# Engineering an antibody Fv against a cyclophilin TM1367-like protein

The target was a cyclophilin TM1367-like domain-containing protein from unclassified Euryarchaeota.

Target sequence: MRSEEMAHVRISFRDGPQVTVEIRDEKTASVRALVDKLPFKSKAQTWGDEVYFSVPFHAPREQDSRMEMEVGEVAFWPDGDAIALFFGPTPISEGLAPMAFSPCNILGRVVGNPAVLKQVKPGTPLEVTRA

Starting Fv, numbered sequentially along each chain: VH: EVQLQQSGAELVKPGASVKLSCTASGFSITRKLIHWVKQRPEQGLEWIGRIYVAKGVTKYDPKFQGKATITADTSSNTAYLQLSSLTSEDTAVYYCARLYYSNYWGQGTTLTVSS VL: DIVLTQSQKFMSTSVGDRVSVTCKASQNIFSVFAWYQQKPGQSPKALIYSTDYRLSGVPDRFTGSGSGTDFTLTISNVQSEDLAEYFCQQLNFDFATFGGGTKLEIK

Computed backbone of the complex, before any changes:
Amino acid sequence: MRSEEMAHVRISFRDGPQVTVEIRDEKTASVRALVDKLPFKSKAQTWGDEVYFSVPFHAPREQDSRMEMEVGEVAFWPDGDAIALFFGPTPISEGLAPMAFSPCNILGRVVGNPAVLKQVKPGTPLEVTRA
Amino acid sequence: EVQLQQSGAELVKPGASVKLSCTASGFSITRKLIHWVKQRPEQGLEWIGRIYVAKGVTKYDPKFQGKATITADTSSNTAYLQLSSLTSEDTAVYYCARLYYSNYWGQGTTLTVSS
Amino acid sequence: DIVLTQSQKFMSTSVGDRVSVTCKASQNIFSVFAWYQQKPGQSPKALIYSTDYRLSGVPDRFTGSGSGTDFTLTISNVQSEDLAEYFCQQLNFDFATFGGGTKLEIK
């Protein structure tokens, strides 16, 4: 299917929330790599108000990568081959906005309230699928 | 203005313990990582460990396990480094710092361990 | 355990030159790599974060590069105020490690 009006990814945490991510329109290397590898399983980790998990792909740092994030953003972390979901400050944030550990490639945003991610515990199994 | 103000120089005897302090101004340490770094001229910079203050979670270089204890007090906005069973190898300058993209280091505290 | 090796402890150069400080990590693990400058009598200062990300206020004559286990800090058009010791650092969420340092002397 080449209809790319909107792409959505579902992240389902065992005994936890099911989160929908609206993927950005731009077909960046990170977006393509994610889509090509769906579906896959991983395990959650946390770092302040960030949930992240390893992914079975790599992409290089992109031109618009950044460390400063907005609440609800979802990004690929090239230095760790992981997807991160930001829902508040991290341990290196200067204020209330999330700050990534190092520059991340933007993938999209959580649909709805990202604060549900607060209930995710380290080690929680998860699955990433097309929505 | 962001600053990390460290306690003054210490002269202590072998076998004693010492507790060094690092008081932050211009920001709250509560949701921050505070690192401690040791420097001897021949050894350069040695990372001791860090604390994520909000959760009280510490990590240490294995070399400093049992030697160093990192704590913090959010009400005084101060992080601490306690060093036990002091020997001459502990004579050094000790820095507290925010690392990564932040460039905030304390001025250093000189610890001299002498009989 | 990770060991960072800066094979040259001393380097000598002249104003206007280009110099490169190298650092080799003993292991290739998920981490970021940074460079610090320490001028005589001062606390260390971060220059480069995440291999090649120059921090705010750092002159553009300082550049970082590398991948895997091999990393380089390059100083182009060296200035007299670049007299300092330079340290590499590897860190992740749990740990950090510094290299042994390279002292840069200006003739």

Every structure and outcome described here was predicted by computation, and none was measured.

## The light-chain loops and CDR-H2

The first mutant combined heavy-chain Tyr52Val with light-chain Val32Asn. In the starting design, which served as the initial reference, the tyrosine lay against target Pro91 and the valine against target Asp79 and Phe101. The mutant scored far below the reference and could not be placed reliably on the target. Shrinking the ring beside a proline or putting an amide beside a phenylalanine could each have cost nonpolar contact.

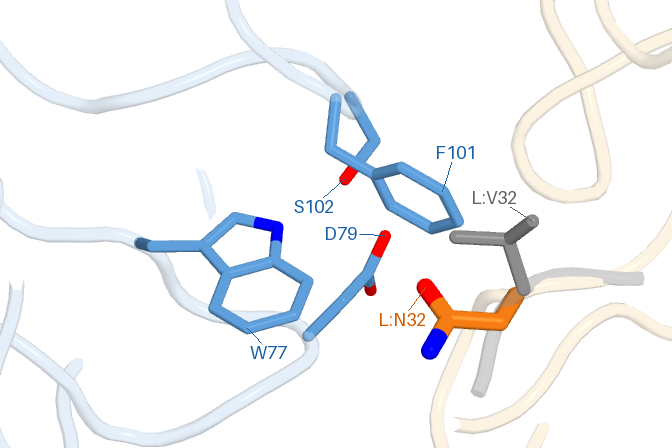
Light-chain Val32Asn is overlaid on the reference pose, with the old side chain gray, the new one orange, and target Trp77, Asp79 and Phe101 blue. In every panel, a dashed line is a polar contact in that particular model; the discussion ignores those that don't recur across predictions.

Light-chain Ser50Trp replaced a serine that hydrogen-bonded to target Arg61 and Asp79. Predicted binding was much weaker. No dependable binding geometry emerged, but the indole was probably too large for this polar site and could not reproduce the hydroxyl's bonds.

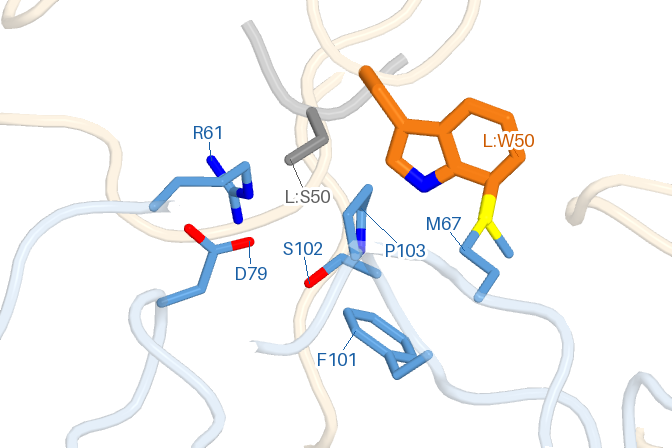
Light-chain Ser50Trp is shown with target Arg61, Asp79 and Pro103.

Light-chain Phe30Asn/Leu91Trp altered residues that rested on target Gly80 and Phe101, respectively. This pair was inferior by the score, and its position on the target was uncertain. Lost aromatic contact or crowding at target Phe101 might have been responsible.

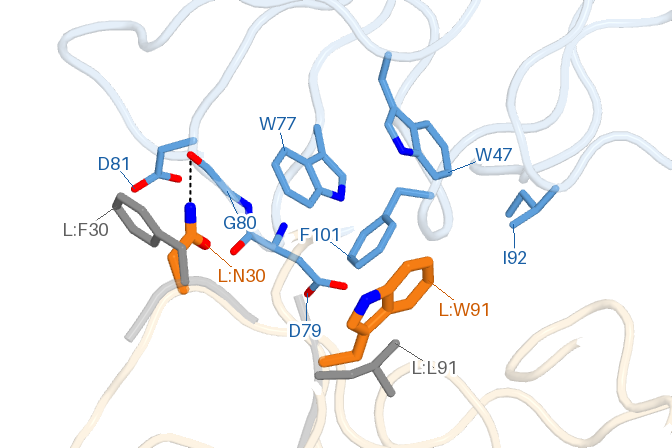
Light-chain Phe30Asn/Leu91Trp appears with target Trp77, Gly80 and Phe101.

Light-chain Tyr53Trp enlarged a ring that touched target Pro103. The mutant scored above the starting design and became the reference. The tryptophan kept the proline contact and also reached target Met67, although heavy-chain Tyr101 lost its packing and hydrogen bond with target Ile92. The broader ring plausibly covered more of this nonpolar patch.

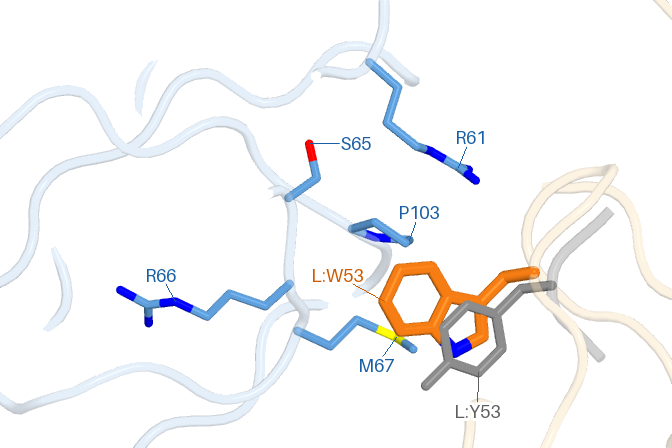
Light-chain Tyr53Trp is shown beside target Arg61, Met67 and Pro103.

## CDR-H3 near target Ile92 and Glu94

Heavy-chain Tyr104Lys changed a residue that only grazed target Glu94. Predicted binding was essentially unchanged, and the mutation was not kept. The lysine found no lasting partner, suggesting that it sat too far out to form a salt bridge. Elsewhere, heavy-chain Leu33 gained a backbone hydrogen bond with target Pro91 and heavy-chain Tyr101 recovered its contacts with target Ile92, without evident benefit.

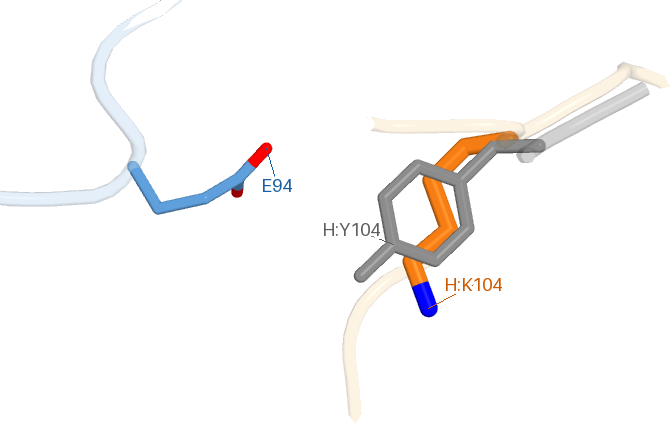
Heavy-chain Tyr104Lys is drawn with target Glu94.

Heavy-chain Tyr101Phe removed the hydroxyl from a ring lying against target Met67 and Met99. The mutant scored about level with the reference, which was retained. Phenylalanine touched both methionines and target Ile92, so the ring seemed to matter more than its hydroxyl. Meanwhile, heavy-chain Ser102 lost its bond to target Glu94, and light-chain Phe30 lost a contact with target Trp77.

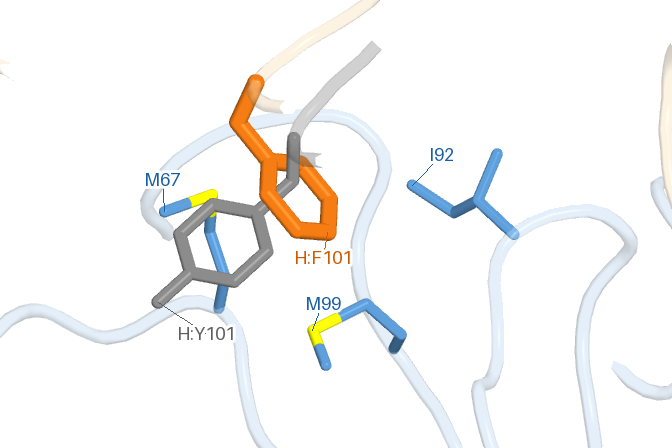
Heavy-chain Tyr101Phe appears among target Met67, Ile92 and Met99.

Heavy-chain Ser102Thr was paired with light-chain Leu91Phe. The serine had hydrogen-bonded to target Glu94, and the leucine had contacted target Phe101. The pair was neither superior nor inferior by the score and was set aside. Threonine scarcely reached the glutamate, while the new phenylalanine preserved the leucine's contact. Heavy-chain Lys32 gained a bond to the backbone of target Ser93 and light-chain Phe30 left target Trp77, so small gains and losses may have cancelled.

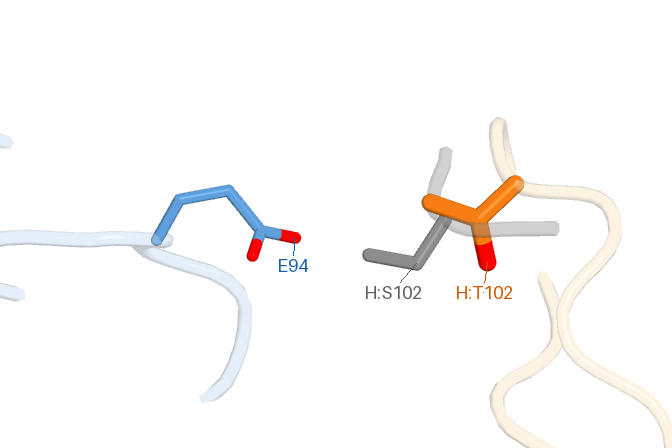
Heavy-chain Ser102Thr is shown with target Glu94.

## CDR-L3, CDR-L2 and the base of CDR-H3

Light-chain Asn92Leu replaced a residue in marginal contact with target Phe101. It was far inferior by the score, and no trustworthy model of the complex resulted. So slight an original contact did not explain the loss, although the loop itself may have needed a small or polar residue here.

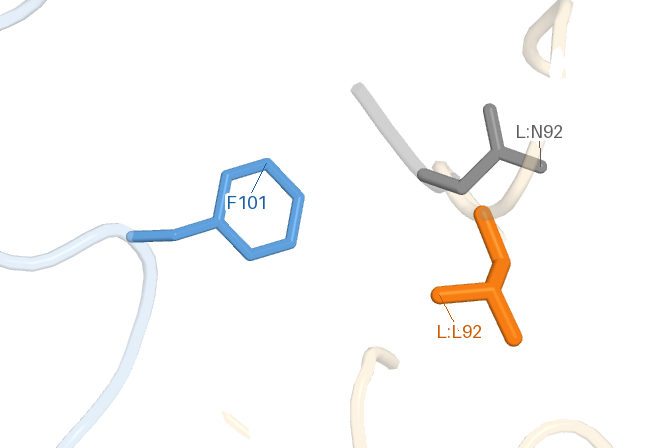
Light-chain Asn92Leu is overlaid on the reference pose near target Phe101.

The next mutant joined heavy-chain Ser102Pro to light-chain Trp53Tyr, changing the serine bonded to target Glu94 and the tryptophan spanning target Met67 and Pro103. Predicted binding stayed about the same, and the reference stood. Proline only brushed the glutamate, while tyrosine touched target Arg61 and Pro103. Heavy-chain Tyr101 and light-chain Phe30 lost packing contacts, but heavy-chain Lys32 and light-chain Ser31 gained bonds to the target backbone. These bonds may have offset the reversion, implying that tryptophan's advantage depended on context.

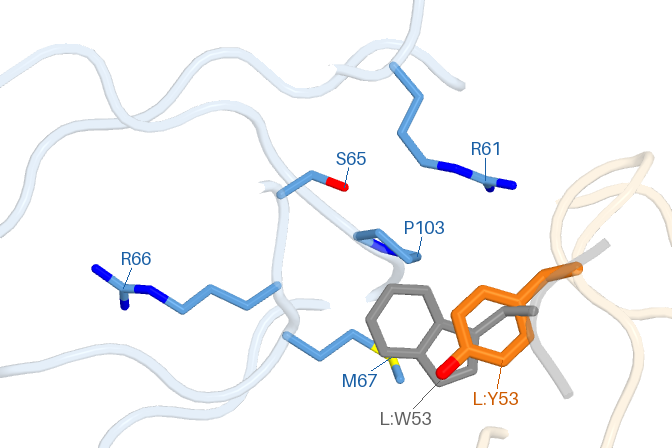
Light-chain Trp53Tyr is drawn with target Arg61, Met67 and Pro103.

Light-chain Ser50Thr added a methyl group to the serine that bonded to target Arg61 and Asp79 and touched target Pro103. The mutant scored below the reference. Threonine lay against target Ser102 and Pro103 but made none of the hydrogen bonds, and light-chain Tyr49 lost its packing against target Phe101 and Ser102. Together with the tryptophan result at this position, this suggested a site with little room beyond a serine.

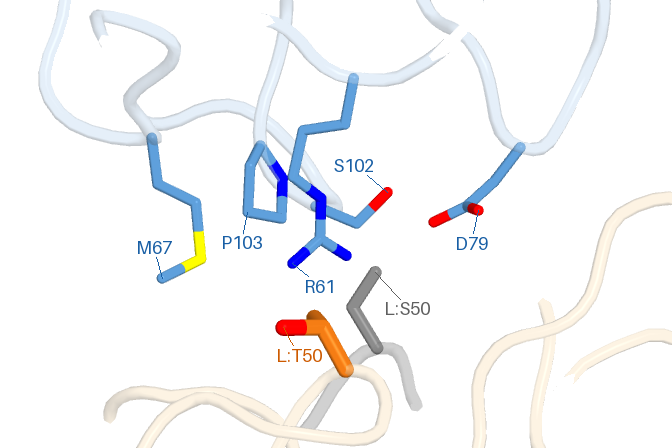
Light-chain Ser50Thr appears with target Arg61, Asp79, Ser102 and Pro103.

Heavy-chain Tyr104Glu put an acid in place of the tyrosine that skimmed target Glu94. The score hardly moved, and tyrosine was retained. The glutamate made no persistent target contact, and light-chain Tyr49 lost its packing against target Phe101. Tolerance of both charges suggested that the position lay outside the working interface.

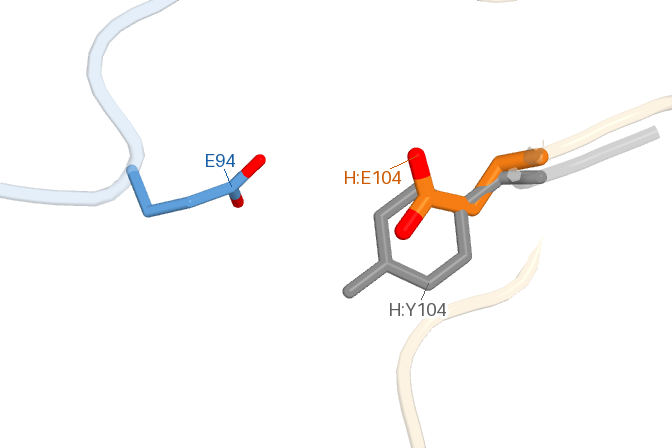
Heavy-chain Tyr104Glu is shown with target Glu94.

Heavy-chain Ser102Asn came with light-chain Phe93His. The serine had bonded to target Glu94, and the phenylalanine had sat among target Trp47, Tyr52, Trp77 and Phe101. Predicted binding was stronger, and both mutations entered the reference. Asparagine preserved the glutamate bond, while histidine kept the aromatic contacts and added a hydrogen bond to target Tyr52. Heavy-chain Leu33 gained contact with target Trp47 and light-chain Ser31 a backbone bond with target Asp79, although light-chain Phe30 and Tyr49 lost some packing. A polar ring plausibly suited this aromatic cluster, but neither mutation was tested alone.

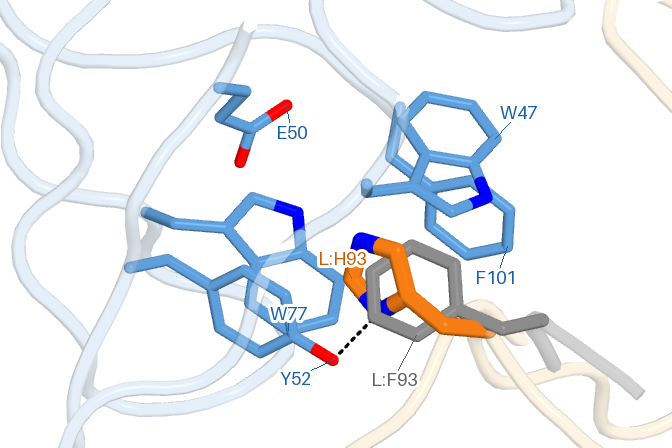
Light-chain Phe93His appears among target Trp47, Tyr52, Trp77 and Phe101.

## The heavy-chain loops around target Pro91

Heavy-chain Leu33Lys was combined with light-chain Phe30Val. The leucine had touched target Trp47 and Pro91, and the phenylalanine had covered target Gly80 and Asp81. The mutant scored far below the reference, with no credible placement on the target. A charge in a nonpolar patch, the loss of a flat ring, or both could have accounted for this.

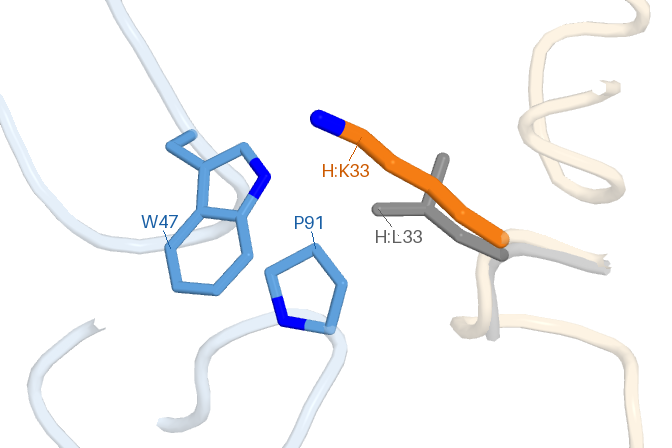
Heavy-chain Leu33Lys is overlaid on the reference pose beside target Trp47 and Pro91.

Heavy-chain Lys32Gly/Tyr100Ser was combined with light-chain Asn92Ser. The lysine had grazed target Pro91 and Ser93, the tyrosine had rested on target Ile92 and Phe101, and the asparagine had just reached that phenylalanine. This mutant was superior by the score and became the reference. Glycine formed a backbone-to-backbone hydrogen bond with target Pro91, heavy-chain Ser100 kept only the isoleucine contact, and light-chain Ser92 remained peripheral. Heavy-chain Arg31 now lay against target Glu94 and bonded to its backbone, while heavy-chain Leu33 left target Trp47. Smaller side chains may have let CDR-H1 approach the target loop, though the credit belonged to the three mutations jointly.

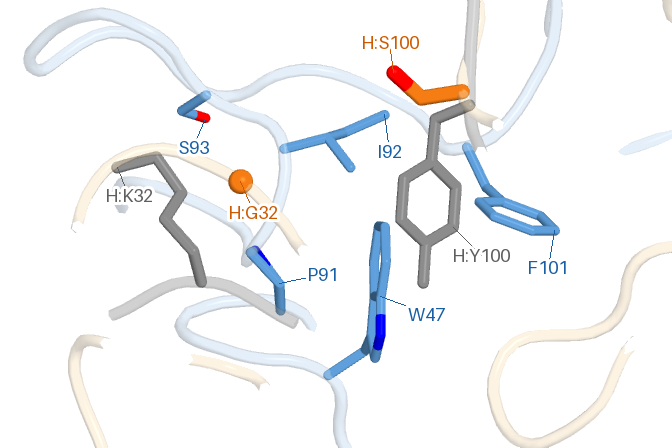
Heavy-chain Lys32Gly/Tyr100Ser is drawn with target Pro91, Ile92, Ser93 and Phe101.

Heavy-chain Ala54Lys lengthened a residue that had no stable contact with the target. The mutant scored much like the reference and was not adopted. Lysine also found no partner and probably faced solvent.

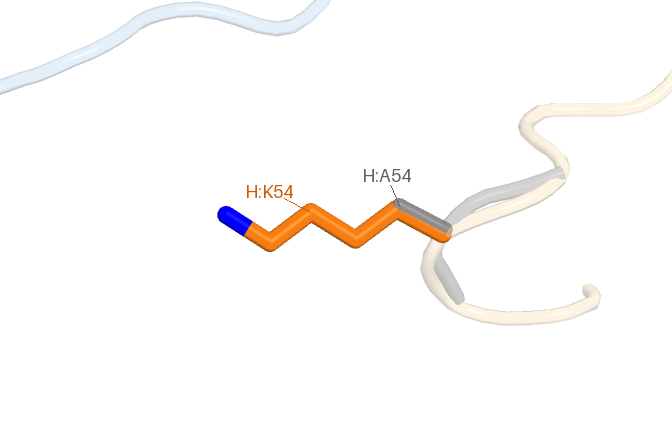
Heavy-chain Ala54Lys is shown with no target residue near enough to draw.

Heavy-chain Tyr101Phe was tried again, now with the tyrosine touching target Met67, Ile92 and Met99. Predicted binding was again about equal, so tyrosine stayed. Phenylalanine made the same contacts, supporting the inference that the hydroxyl was dispensable.

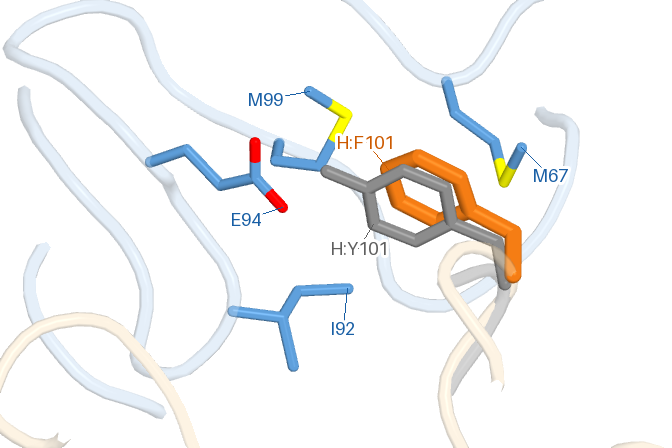
Heavy-chain Tyr101Phe appears with target Met67, Ile92, Glu94 and Met99.

## The interface as a whole

The best design carried heavy-chain Lys32Gly/Tyr100Ser/Ser102Asn and light-chain Tyr53Trp/Asn92Ser/Phe93His. It scored far above the starting design, and its interface was predicted with moderate confidence. Light-chain His93 retained its aromatic neighbours, although its hydrogen bond to target Tyr52 no longer appeared.

Final Fv: VH: EVQLQQSGAELVKPGASVKLSCTASGFSITRGLIHWVKQRPEQGLEWIGRIYVAKGVTKYDPKFQGKATITADTSSNTAYLQLSSLTSEDTAVYYCARLSYNNYWGQGTTLTVSS VL: DIVLTQSQKFMSTSVGDRVSVTCKASQNIFSVFAWYQQKPGQSPKALIYSTDWRLSGVPDRFTGSGSGTDFTLTISNVQSEDLAEYFCQQLSHDFATFGGGTKLEIK

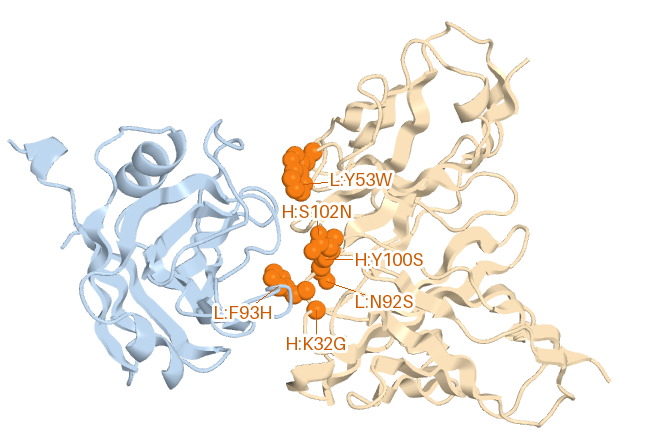
The final complex is shown with the target pale blue, the binder pale orange, and side chains that differ from the start as orange spheres.

On the light chain, the predictions favored a small hydroxyl at position 50 for target Arg61 and Asp79, alongside the salt bridge from light-chain Asp52 to that arginine. They also favored a broad ring at 53 over target Met67 and Pro103, and a ring at 93, possibly a polar one, within the target's aromatic cluster. Nonpolar residues at 32 and 91 covered target Phe101.

On the heavy chain, the favored design placed Leu33 and Tyr52 against target Pro91, an aromatic ring at 101 against the target methionines, and Arg31, Arg98 and Asn102 around target Glu94. Small residues at heavy-chain 32 and 100 and light-chain 92 were favored as a set.

The predictions argued against enlarging light-chain Ser50 or placing leucine at light-chain 92. Paired mutations also cautioned, less specifically, against removing the rings at light-chain 30 and heavy-chain 52, making light-chain 32 polar, charging heavy-chain 33, or putting tryptophan at light-chain 91. Charges at the peripheral heavy-chain positions 54 and 104 brought no predicted gain.